# Designing a minibinder against TsaE

The target is TsaE from Desulfobulbales, the ATPase subunit of the complex that adds a threonylcarbamoyl group to adenosine 37 of tRNA. The binding site combines a mostly helical stretch, where glutamates mingle with hydrophobic side chains, and a neighboring patch of loop and strand.

Target sequence: MKSGFSIRIKTIQETERIGEILGRKAIGGDVLCLRGDLGAGKTTLTQSIARGLEVPEKYYVSSPSFTILHEYSGRISLYHMDFYRLSGSNEVIELGFEELFYLDGLTVIEWPERAEDILPERRIDIDIRLEEDEERILSFSSDDEVYLKILKEKLCG

Starting binder, a helical protein of 76 residues: MTEEEFVQIFLEFDASQQKLFLELARLKVKRVKGTGKAPKYLRRFKALLRKIKDSKDPDTIEQAKVVRELIAEIES

Co-folded model of the target and the binder:
């Protein structure tokens, strides 16, 4: 059973602030799985995470949907993956990209549901749901309760 | 995926993606060496090597050296 917490977001600036905190506090081996419909704000959140990691602003952080994966250099490496075009987890495994989950950078995965069964056990799932009046609910969940507790303290403490 | 698809995907990556791919391949080889999956990866790396081994491009020459190391590791 996953445990979790939610943060209600009233403005896009709050989304950006949360992303910057996630990037600033990230440690090597962290994996964030971003879920939500198209237009929910996954790419905005990823760009804010990159700012928190001190990825130089001149680098264009965008979805790597054609090529699955981009690496950016910051305080630690940012591995940005987008599984939108994948048909399943076998494609990830056959290319060896699951090995990336265990490197010493921050991995951010968009559309993780395309390869659900190979996602690492130690991860944070972030669901972004658009609400009325441009509000969003960011729901954080993990099977790793210790990891989730540490994350909640960093975001809310 | 076929050997030809594997090689084509690699060739469609840009230079930094190819470098990361080969770094991940070293980790994958350590995991599959000596298992029933090793022959599949060996054939894929040999197919990749055949495609790139005659290049005069310095970056591709270096890639070929890495691929030879991967093959040797699987076969050792």
């Amino acid at each position: 059973m996953k445990s979790g917490f939610s943060i209600r977001i009233k403005t896009i600036q709050e989304t950006e602030r949360i992303g910057e905190i996630l990037g600033r506090k990230a440690i090597g081996g962290d994996v964030l799985c971003l879920r939500g419909d198209l237009g929910a704000g996954k790419t905005t959140l990823t760009q804010s995470i990159a700012r928190g990691l001190e990825v130089p602003e001149k680098y264009y952080v965008s979805s790597p949907s054609f090529t699955i994966l981009h690496e950016y250099s910051g305080r630690i490496s940012l591995y940005h993956m987008d599984f939108y075009r994948l048909s399943g987890s076998n494609e990830v495994i056959e290319l060896g990209f699951e090995e990336l989950f265990y490197l010493d950078g921050l991995t951010v995965i968009e559309w993780p549901e395309r390869a659900e069964d190979i996602l690492p056990e130690r991860r944070i799932d972030i669901d972004i749901r658009l609400e009325e009046d441009e509000e969003r609910i960011l729901s954080f969940s993990s099977d790793d309760e210790v990891y989730l507790k540490i994350l909640k303290e960093k975001l809310c403490g | 995926m076929t050997e030809e698809e594997f090689v084509q995907i690699f060739l469609e990556f840009d230079a930094s993606q190819q470098k990361l791919f080969l770094e991940l391949a070293r980790l994958k080889v350590k995991r599959v060496k000596g298992t029933g999956k090793a022959p599949k990866y060996l054939r894929r790396f040999k197919a990749l090597l055949r495609k790139i081994k005659d290049s005069k491009d310095p970056d591709t020459i270096e890639q070929a050296k890495v691929v030879r190391e991967l093959i040797a590791e699987i076969e050792s």

All structures and outcomes here are model predictions, and none comes from an experiment. Each step mutates the binder and is compared with the current lead, initially the starting design. In the text, residues numbered 66 or higher belong to the target and lower numbers to the binder.

## Around the rim of the site

Step 1, p.Glu5Lys + p.Phe13Met + p.Glu23Arg + p.Arg44Phe, is computed to be strongly favorable. Neither original glutamate holds a lasting contact. Now Lys5 in helix 1 forms a salt bridge with target Glu91, while Arg23 in helix 2 pairs with Glu71 and hydrogen-bonds to Tyr79. Loop residue Met13 only grazes Phe97, which Phe13 lay against, and Phe44 in helix 3 trades polar bonds to Glu94 for nonpolar contact. Better charge matching is a plausible cause, though the mutations cannot be credited separately. All four enter the current lead.

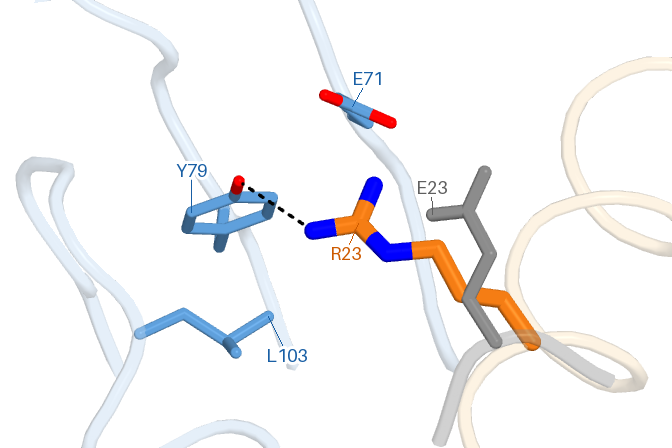
Binder p.Glu23Arg near target Glu71, Tyr79 and Leu103, with the old side chain gray, the new one orange and target residues blue. Throughout, dashed lines are the polar contacts of just the one model drawn; the discussion ignores those that don't recur across predictions.

Step 2, p.Ile9Tyr + p.Met13Glu, scores far below the current lead. Tyr9 in helix 1 keeps the isoleucine's contacts with target Ile68 and Leu95, reaches Arg85 and Leu86, and hydrogen-bonds to Glu91. Glu13 settles against Thr67. The added contacts do not explain the drop, although a carboxylate may be costly beside this partly hydrophobic surface.

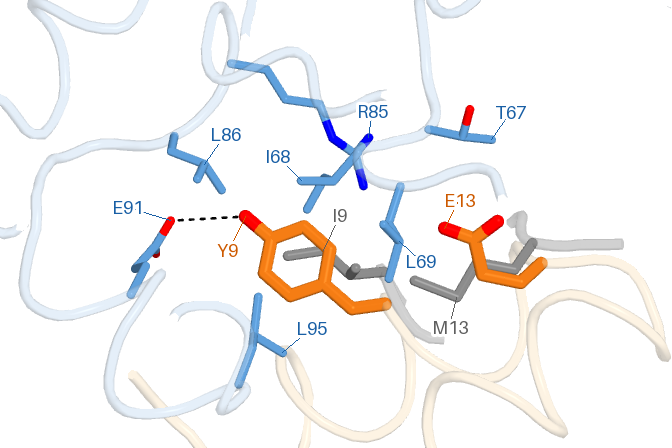
p.Ile9Tyr + p.Met13Glu with target Thr67, Ile68, Leu69, Arg85, Leu86, Glu91 and Leu95.

## Helix 2 across the middle of the site

With p.Met1Arg + p.Leu20Lys + p.Leu24Phe + p.Phe44Met, step 3 is much less likely to bind, by the model, which cannot place the variant reliably. In the current lead, Leu20 lies against target Leu69, Glu71 and Tyr79, and Leu24 sits among Leu69, Phe97, Glu99 and Leu100. A charge and a bulky ring may fit poorly there. The contacts of Met1 and Phe44 around Glu94 are also at stake.

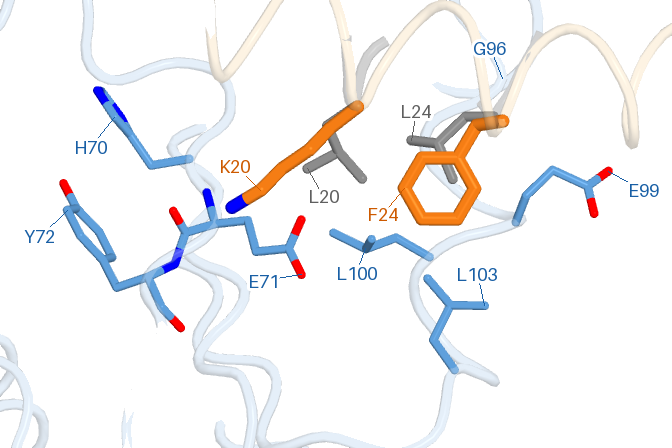
p.Leu24Phe + p.Leu20Lys laid onto the earlier design's pose, near target His70, Glu71, Tyr72, Glu99, Leu100 and Leu103.

Step 4, p.Arg23Tyr + p.Leu24Tyr, is predicted to be strongly deleterious. Tyr23 replaces neither of the arginine's bonds to target Glu71 and Tyr79. Tyr24 touches Leu100 and Leu103 but gives up Leu69, Phe97 and Glu99, suggesting that the ring cannot sit where leucine does.

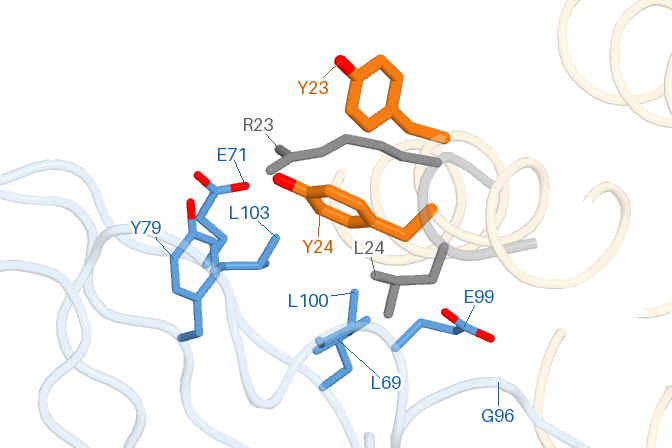
p.Leu24Tyr + p.Arg23Tyr with target Leu69, Glu71, Tyr79, Glu99, Leu100 and Leu103.

## Helix 1 and the acidic edge

The pair in step 5, p.Ile9Pro + p.Leu27Met, is computed to be highly unfavorable, and no dependable binding mode emerges. Ile9 normally meets target Ile68 and Leu95, while Leu27 in helix 2 leans on Glu99. Proline lacks a backbone amide hydrogen and could disrupt helix 1, though the methionine may contribute too.

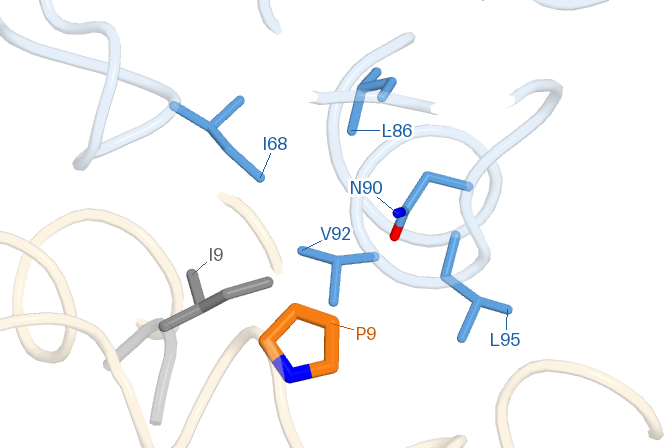
p.Ile9Pro near target Ile68, Leu86, Asn90, Val92 and Leu95.

Step 6 combines p.Ile9Trp + p.Phe21Val + p.Lys28Met + p.Arg31Lys and scores far below the current lead, with its position on the target uncertain. Valine shrinks the helix 2 side chain covering target Leu95 and Phe97, and tryptophan may crowd position 9. Methionine cannot reproduce Lys28's salt bridge to Glu98 or its hydrogen bond to the Ile93 backbone. Lys31 keeps the charge, but not the reach, of the arginine that pairs with Glu98 and Glu99.

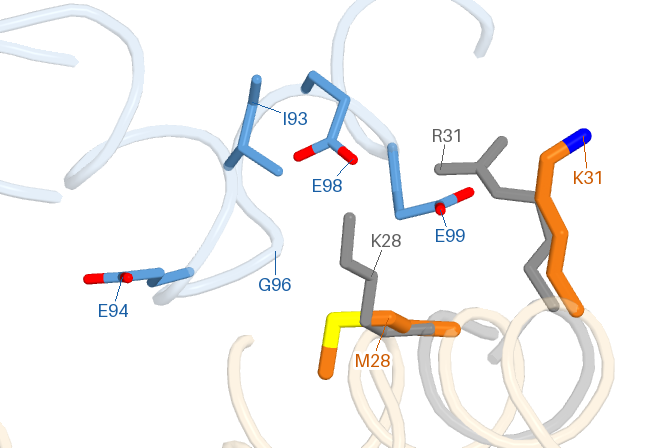
p.Lys28Met + p.Arg31Lys laid onto the earlier design's pose, near target Ile93, Glu94, Gly96, Glu98 and Glu99.

For step 7, p.Lys5Arg + p.Ile9Ala, the prediction is deleterious. Arg5 preserves the salt bridge with target Glu91, whereas Ala9 loses Ile68 and only brushes Leu95. Reduced hydrophobic burial at position 9 seems the likelier cause.

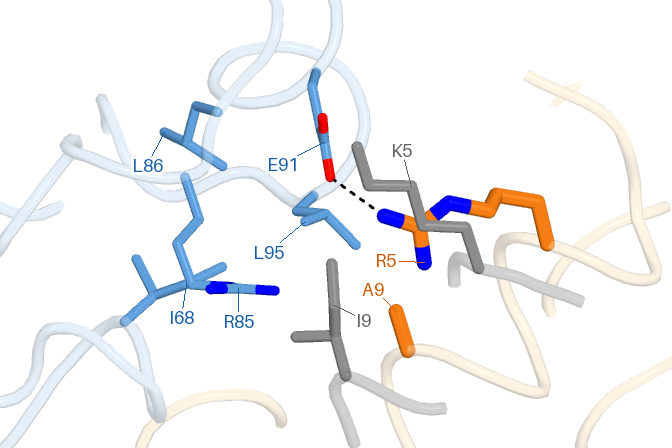
p.Lys5Arg + p.Ile9Ala with target Ile68, Arg85, Leu86, Glu91 and Leu95.

Step 8, p.Met1Pro + p.Lys5Gly + p.Ile9Leu + p.Leu20Val, is less likely to bind, by the model. Pro1 abandons Met1's contacts with target Glu91, Glu94 and Leu95, and Gly5 cannot form a salt bridge. The binder shifts: Leu9 meets Val92 instead of Ile68 and Leu95, and Val20 exchanges Tyr79 for Phe97. Weaker anchoring at the N-terminus may allow this movement.

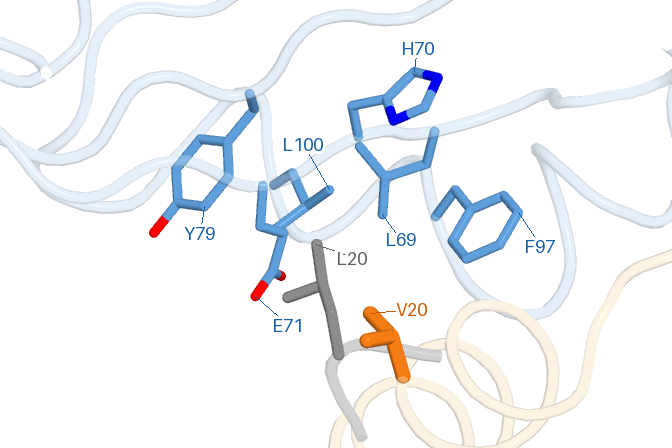
p.Leu20Val with target Leu69, His70, Glu71, Tyr79, Phe97 and Leu100.

In step 9, p.Phe6Gln + p.Arg31Asp is computed to be strongly unfavorable. Gln6 in helix 1 hydrogen-bonds to the backbone of target Glu94, but the ring that covered Leu95 is gone. Asp31 puts a negative charge close to Glu99, where arginine made salt bridges. Lost burial and charge repulsion could both matter.

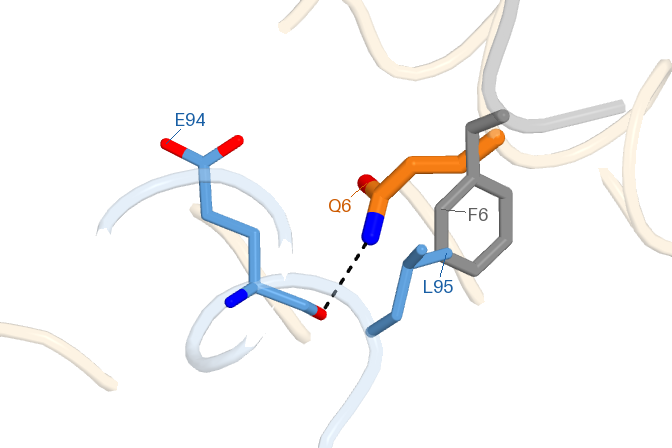
p.Phe6Gln beside target Glu94 and Leu95.

## Helix 3 and the hydrophobic center

Step 10, p.Ala25Gly + p.Tyr41Pro, is predicted to be beneficial. Position 25 in helix 2 makes no lasting target contact before or after. Pro41 gives up the tyrosine's hydrogen bond to the target Ile93 backbone and its contact with Glu94, so the contacts offer little explanation for the gain. Proline is often tolerated near the start of a helix, as here in helix 3. Both mutations join the current lead.

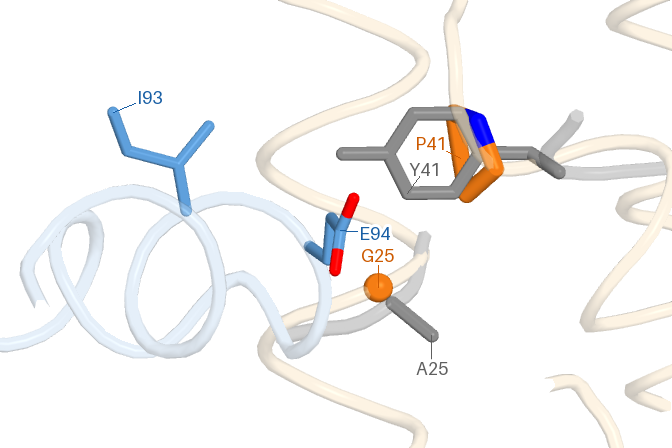
p.Tyr41Pro + p.Ala25Gly with target Ile93 and Glu94.

Step 11, p.Met13Glu + p.Gln17Asn + p.Phe21Ala + p.Leu24Ile, scores far below the current lead and yields no trustworthy placement. Alanine removes the ring over target Leu95 and Phe97, and isoleucine reshapes the adjacent contact at position 24. Asn17 may be too short for Gln17's hydrogen bond to the Leu69 backbone, while Glu13 brings charge near Leu69 and Phe97. Any of these could contribute.

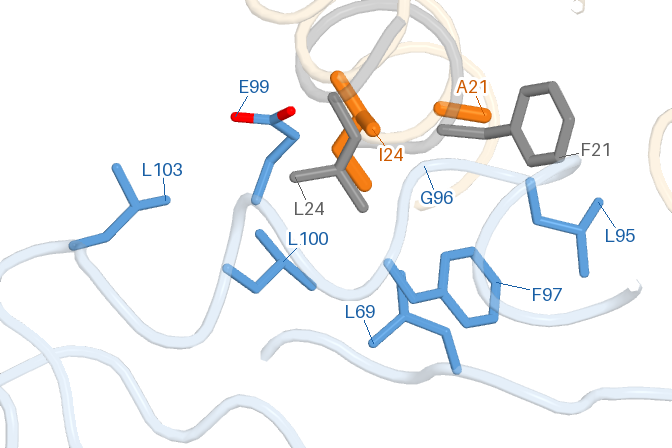
p.Leu24Ile + p.Phe21Ala near target Leu69, Leu95, Phe97, Glu99, Leu100 and Leu103.

## The target's loop and strands

The variant in step 12, p.Phe6Met + p.Glu12Asp, is much less likely to bind, by the model. Met6 still touches target Leu95 and adds Glu94, but the shorter Asp12 in helix 1 loses the salt bridge to Arg85 and just skims Thr67. The Lys5–Glu91 and Ile9–Leu95 contacts also disappear, suggesting that helix 1 sits less well overall.

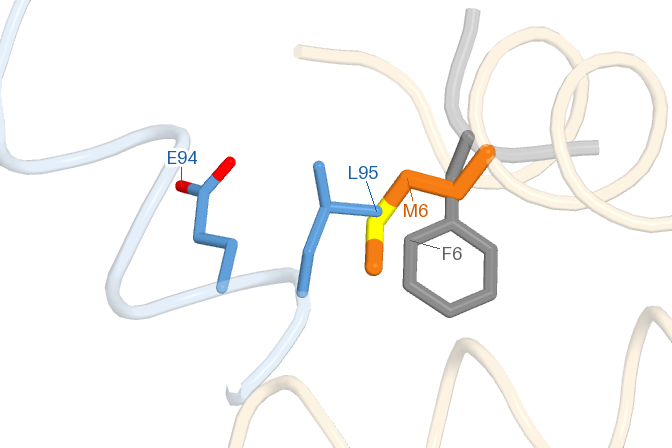
p.Phe6Met beside target Glu94 and Leu95.

Step 13, p.Glu12Gln + p.Gln17Leu + p.Pro39Ala + p.Gln63Ala, is computed to be favorable. Gln12 exchanges the Arg85 salt bridge for contact with target Phe66, which Ile9 now meets in place of Ile68. Leu17 replaces a backbone hydrogen bond to Leu69 with hydrophobic contact, and Met13 reaches Thr67. Positions 39 and 63, in helices 3 and 4, stay out of the interface. Arg23 loses its Glu71 salt bridge, so better nonpolar fit may outweigh the missing polar bonds. All four mutations pass into the current lead.

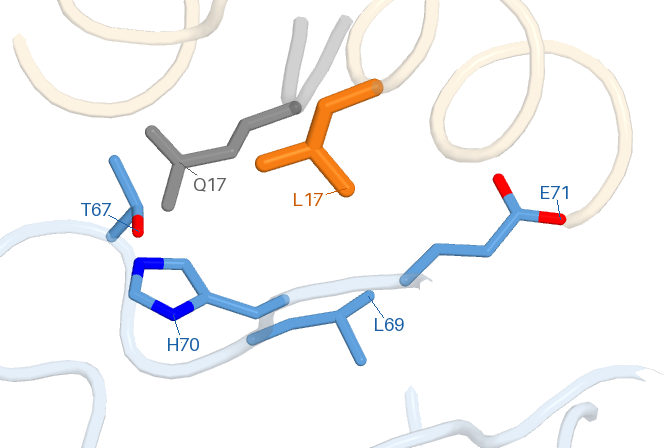
p.Gln17Leu with target Thr67, Leu69, His70 and Glu71.

## The binding face of helix 2

Step 14, p.Met13Leu + p.Phe21Met + p.Leu24Arg + p.Lys28Gly, is predicted to be severely deleterious, and the model settles on no convincing complex. Arginine brings charge to the leucine's place among target Phe97, Leu100 and Leu103, which nearby Glu99 may not offset. Glycine removes the side chain bonding to Ile93 and Glu98. Positions 13 and 21 stay hydrophobic but change shape.

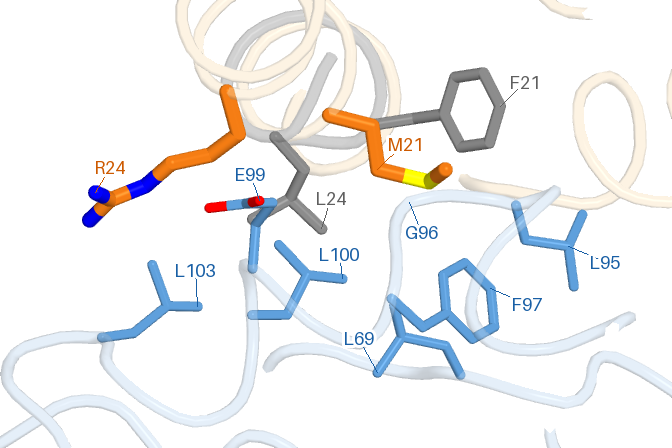
p.Leu24Arg + p.Phe21Met near target Leu69, Leu95, Phe97, Glu99, Leu100 and Leu103.

Step 15 introduces p.Met13Phe + p.Leu20Lys + p.Leu24Met + p.Lys28Glu and scores far below the current lead, without a reliable binding geometry. Glu28 reverses the charge facing target Glu98, and Lys20 replaces a leucine touching Glu71, Tyr79 and Leu100. These look more disruptive than the hydrophobic swaps at positions 13 and 24, but the effects are not separated.

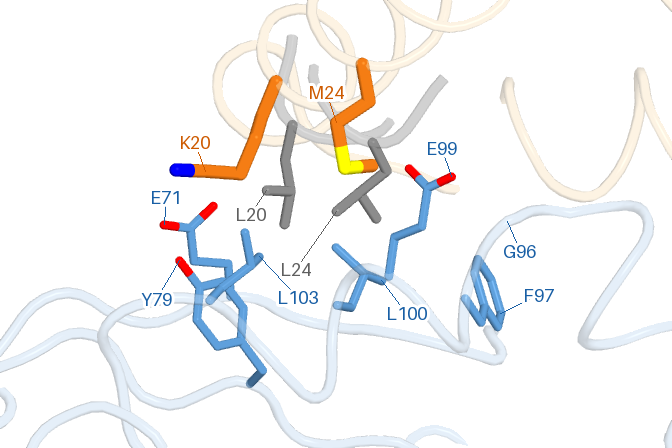
p.Leu20Lys + p.Leu24Met near target Glu71, Tyr79, Phe97, Glu99, Leu100 and Leu103.

For step 16, p.Phe6Met + p.Leu17Ala + p.Leu24Ile + p.Leu27Tyr, the computed effect is highly unfavorable. Met6 and Ala17 still touch target Leu95 and Leu69, respectively. Ile24, however, loses Phe97 and Leu103 while gaining Gly96, and Tyr27 leaves Glu99. Ile9 and Gln12 also let go of Phe66. Similar hydrophobicity apparently does not guarantee a similar fit.

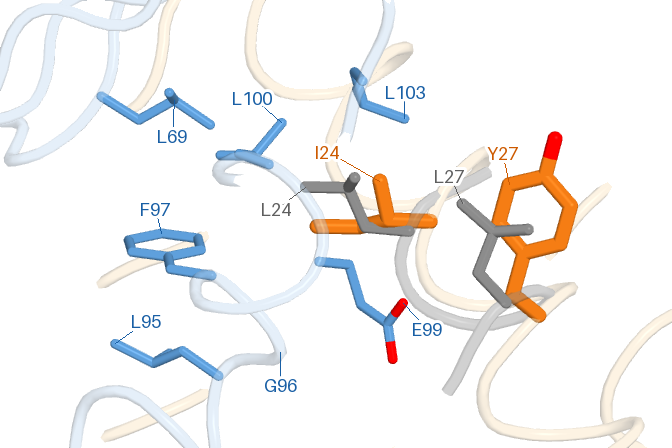
p.Leu24Ile + p.Leu27Tyr with target Leu69, Leu95, Gly96, Phe97, Glu99, Leu100 and Leu103.

## The flanks of the interface

Step 17, p.Lys5Glu + p.Leu20Val + p.Lys40Met + p.Phe44Met, is far less likely to bind, by the model. The salt bridges from Lys5 to target Glu91 and from helix 3's Lys40 to Glu94 vanish, as does position 44's contact with Glu94. Val20 retains Glu71 but misses Tyr79 and Leu100. New hydrogen bonds from Ser16 to Glu71 and Arg23 to Tyr79 do not appear to compensate.

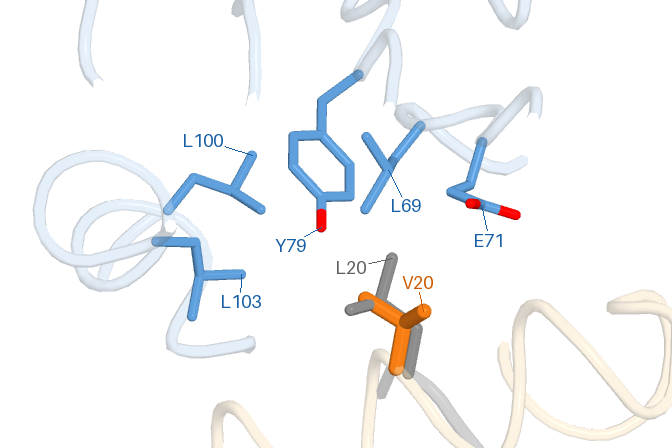
p.Leu20Val with target Leu69, Glu71, Tyr79, Leu100 and Leu103.

Step 18, p.Phe6Leu + p.Leu17Ile + p.Leu27Asn + p.Lys40Arg, is predicted to be strongly deleterious, leaving the binder's placement unresolved. The original side chains meet target Leu95, Leu69, Glu99 and Glu94, in that order. Arg40 keeps its charge, so altered shape at positions 6 and 17 or polarity at 27 may matter more, but the cause is uncertain.

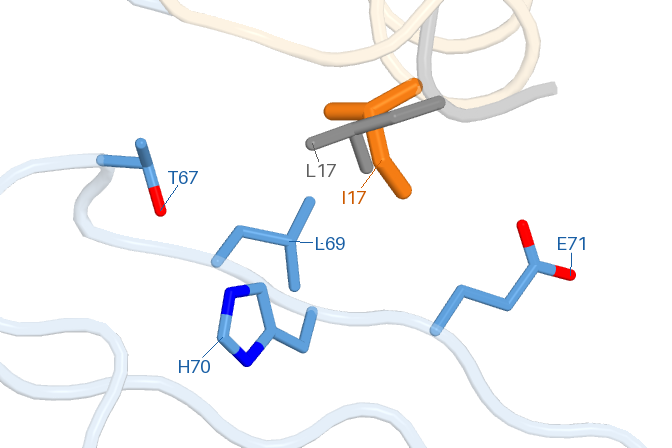
p.Leu17Ile near target Thr67, Leu69, His70 and Glu71.

## What TsaE wants from a binder

The best design is the one from step 13, carrying the mutations of steps 1, 10 and 13. It scores far above the starting binder, and its interface is predicted with confidence.

Final sequence: MTEEKFVQIFLQMDASLQKLFLRLGRLKVKRVKGTGKAAKPLRFFKALLRKIKDSKDPDTIEAAKVVRELIAEIES

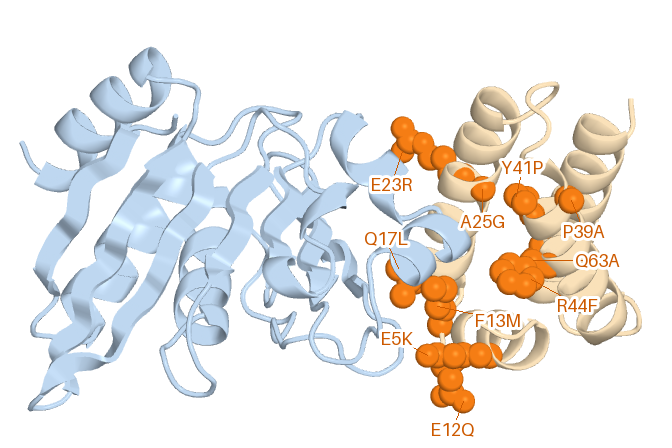
The final complex, with the target pale blue, the binder pale orange and side chains that differ from the start as orange spheres.

The predictions favor a closely fitted hydrophobic center. Binder Phe21 covers target Leu95 and Phe97, Leu24 meets Phe97, Leu100 and Leu103, and Leu20 lies against Tyr79 and Leu100. Phe6 and Ile9 add cover over Leu95. Every variant changing one of these five positions scores below the current lead of its step, although no mutation is tested alone. Alongside, the model favors uncharged contacts: Gln8, Ile9 and Gln12 with Phe66, Met13 with Thr67, and Leu17 with Leu69.

Along the acidic edge, the predictions favor positive side chains: Lys5 for target Glu91, Lys40 for Glu94, Lys28 for Glu98 and Arg31 for Glu99. Leu27 and Phe44 add nonpolar contact with Glu99 and Glu94. The changes to avoid, by the model, are acids facing these glutamates, charges at positions 20 and 24, and reshaping of the central hydrophobic side chains, even when the swap looks conservative.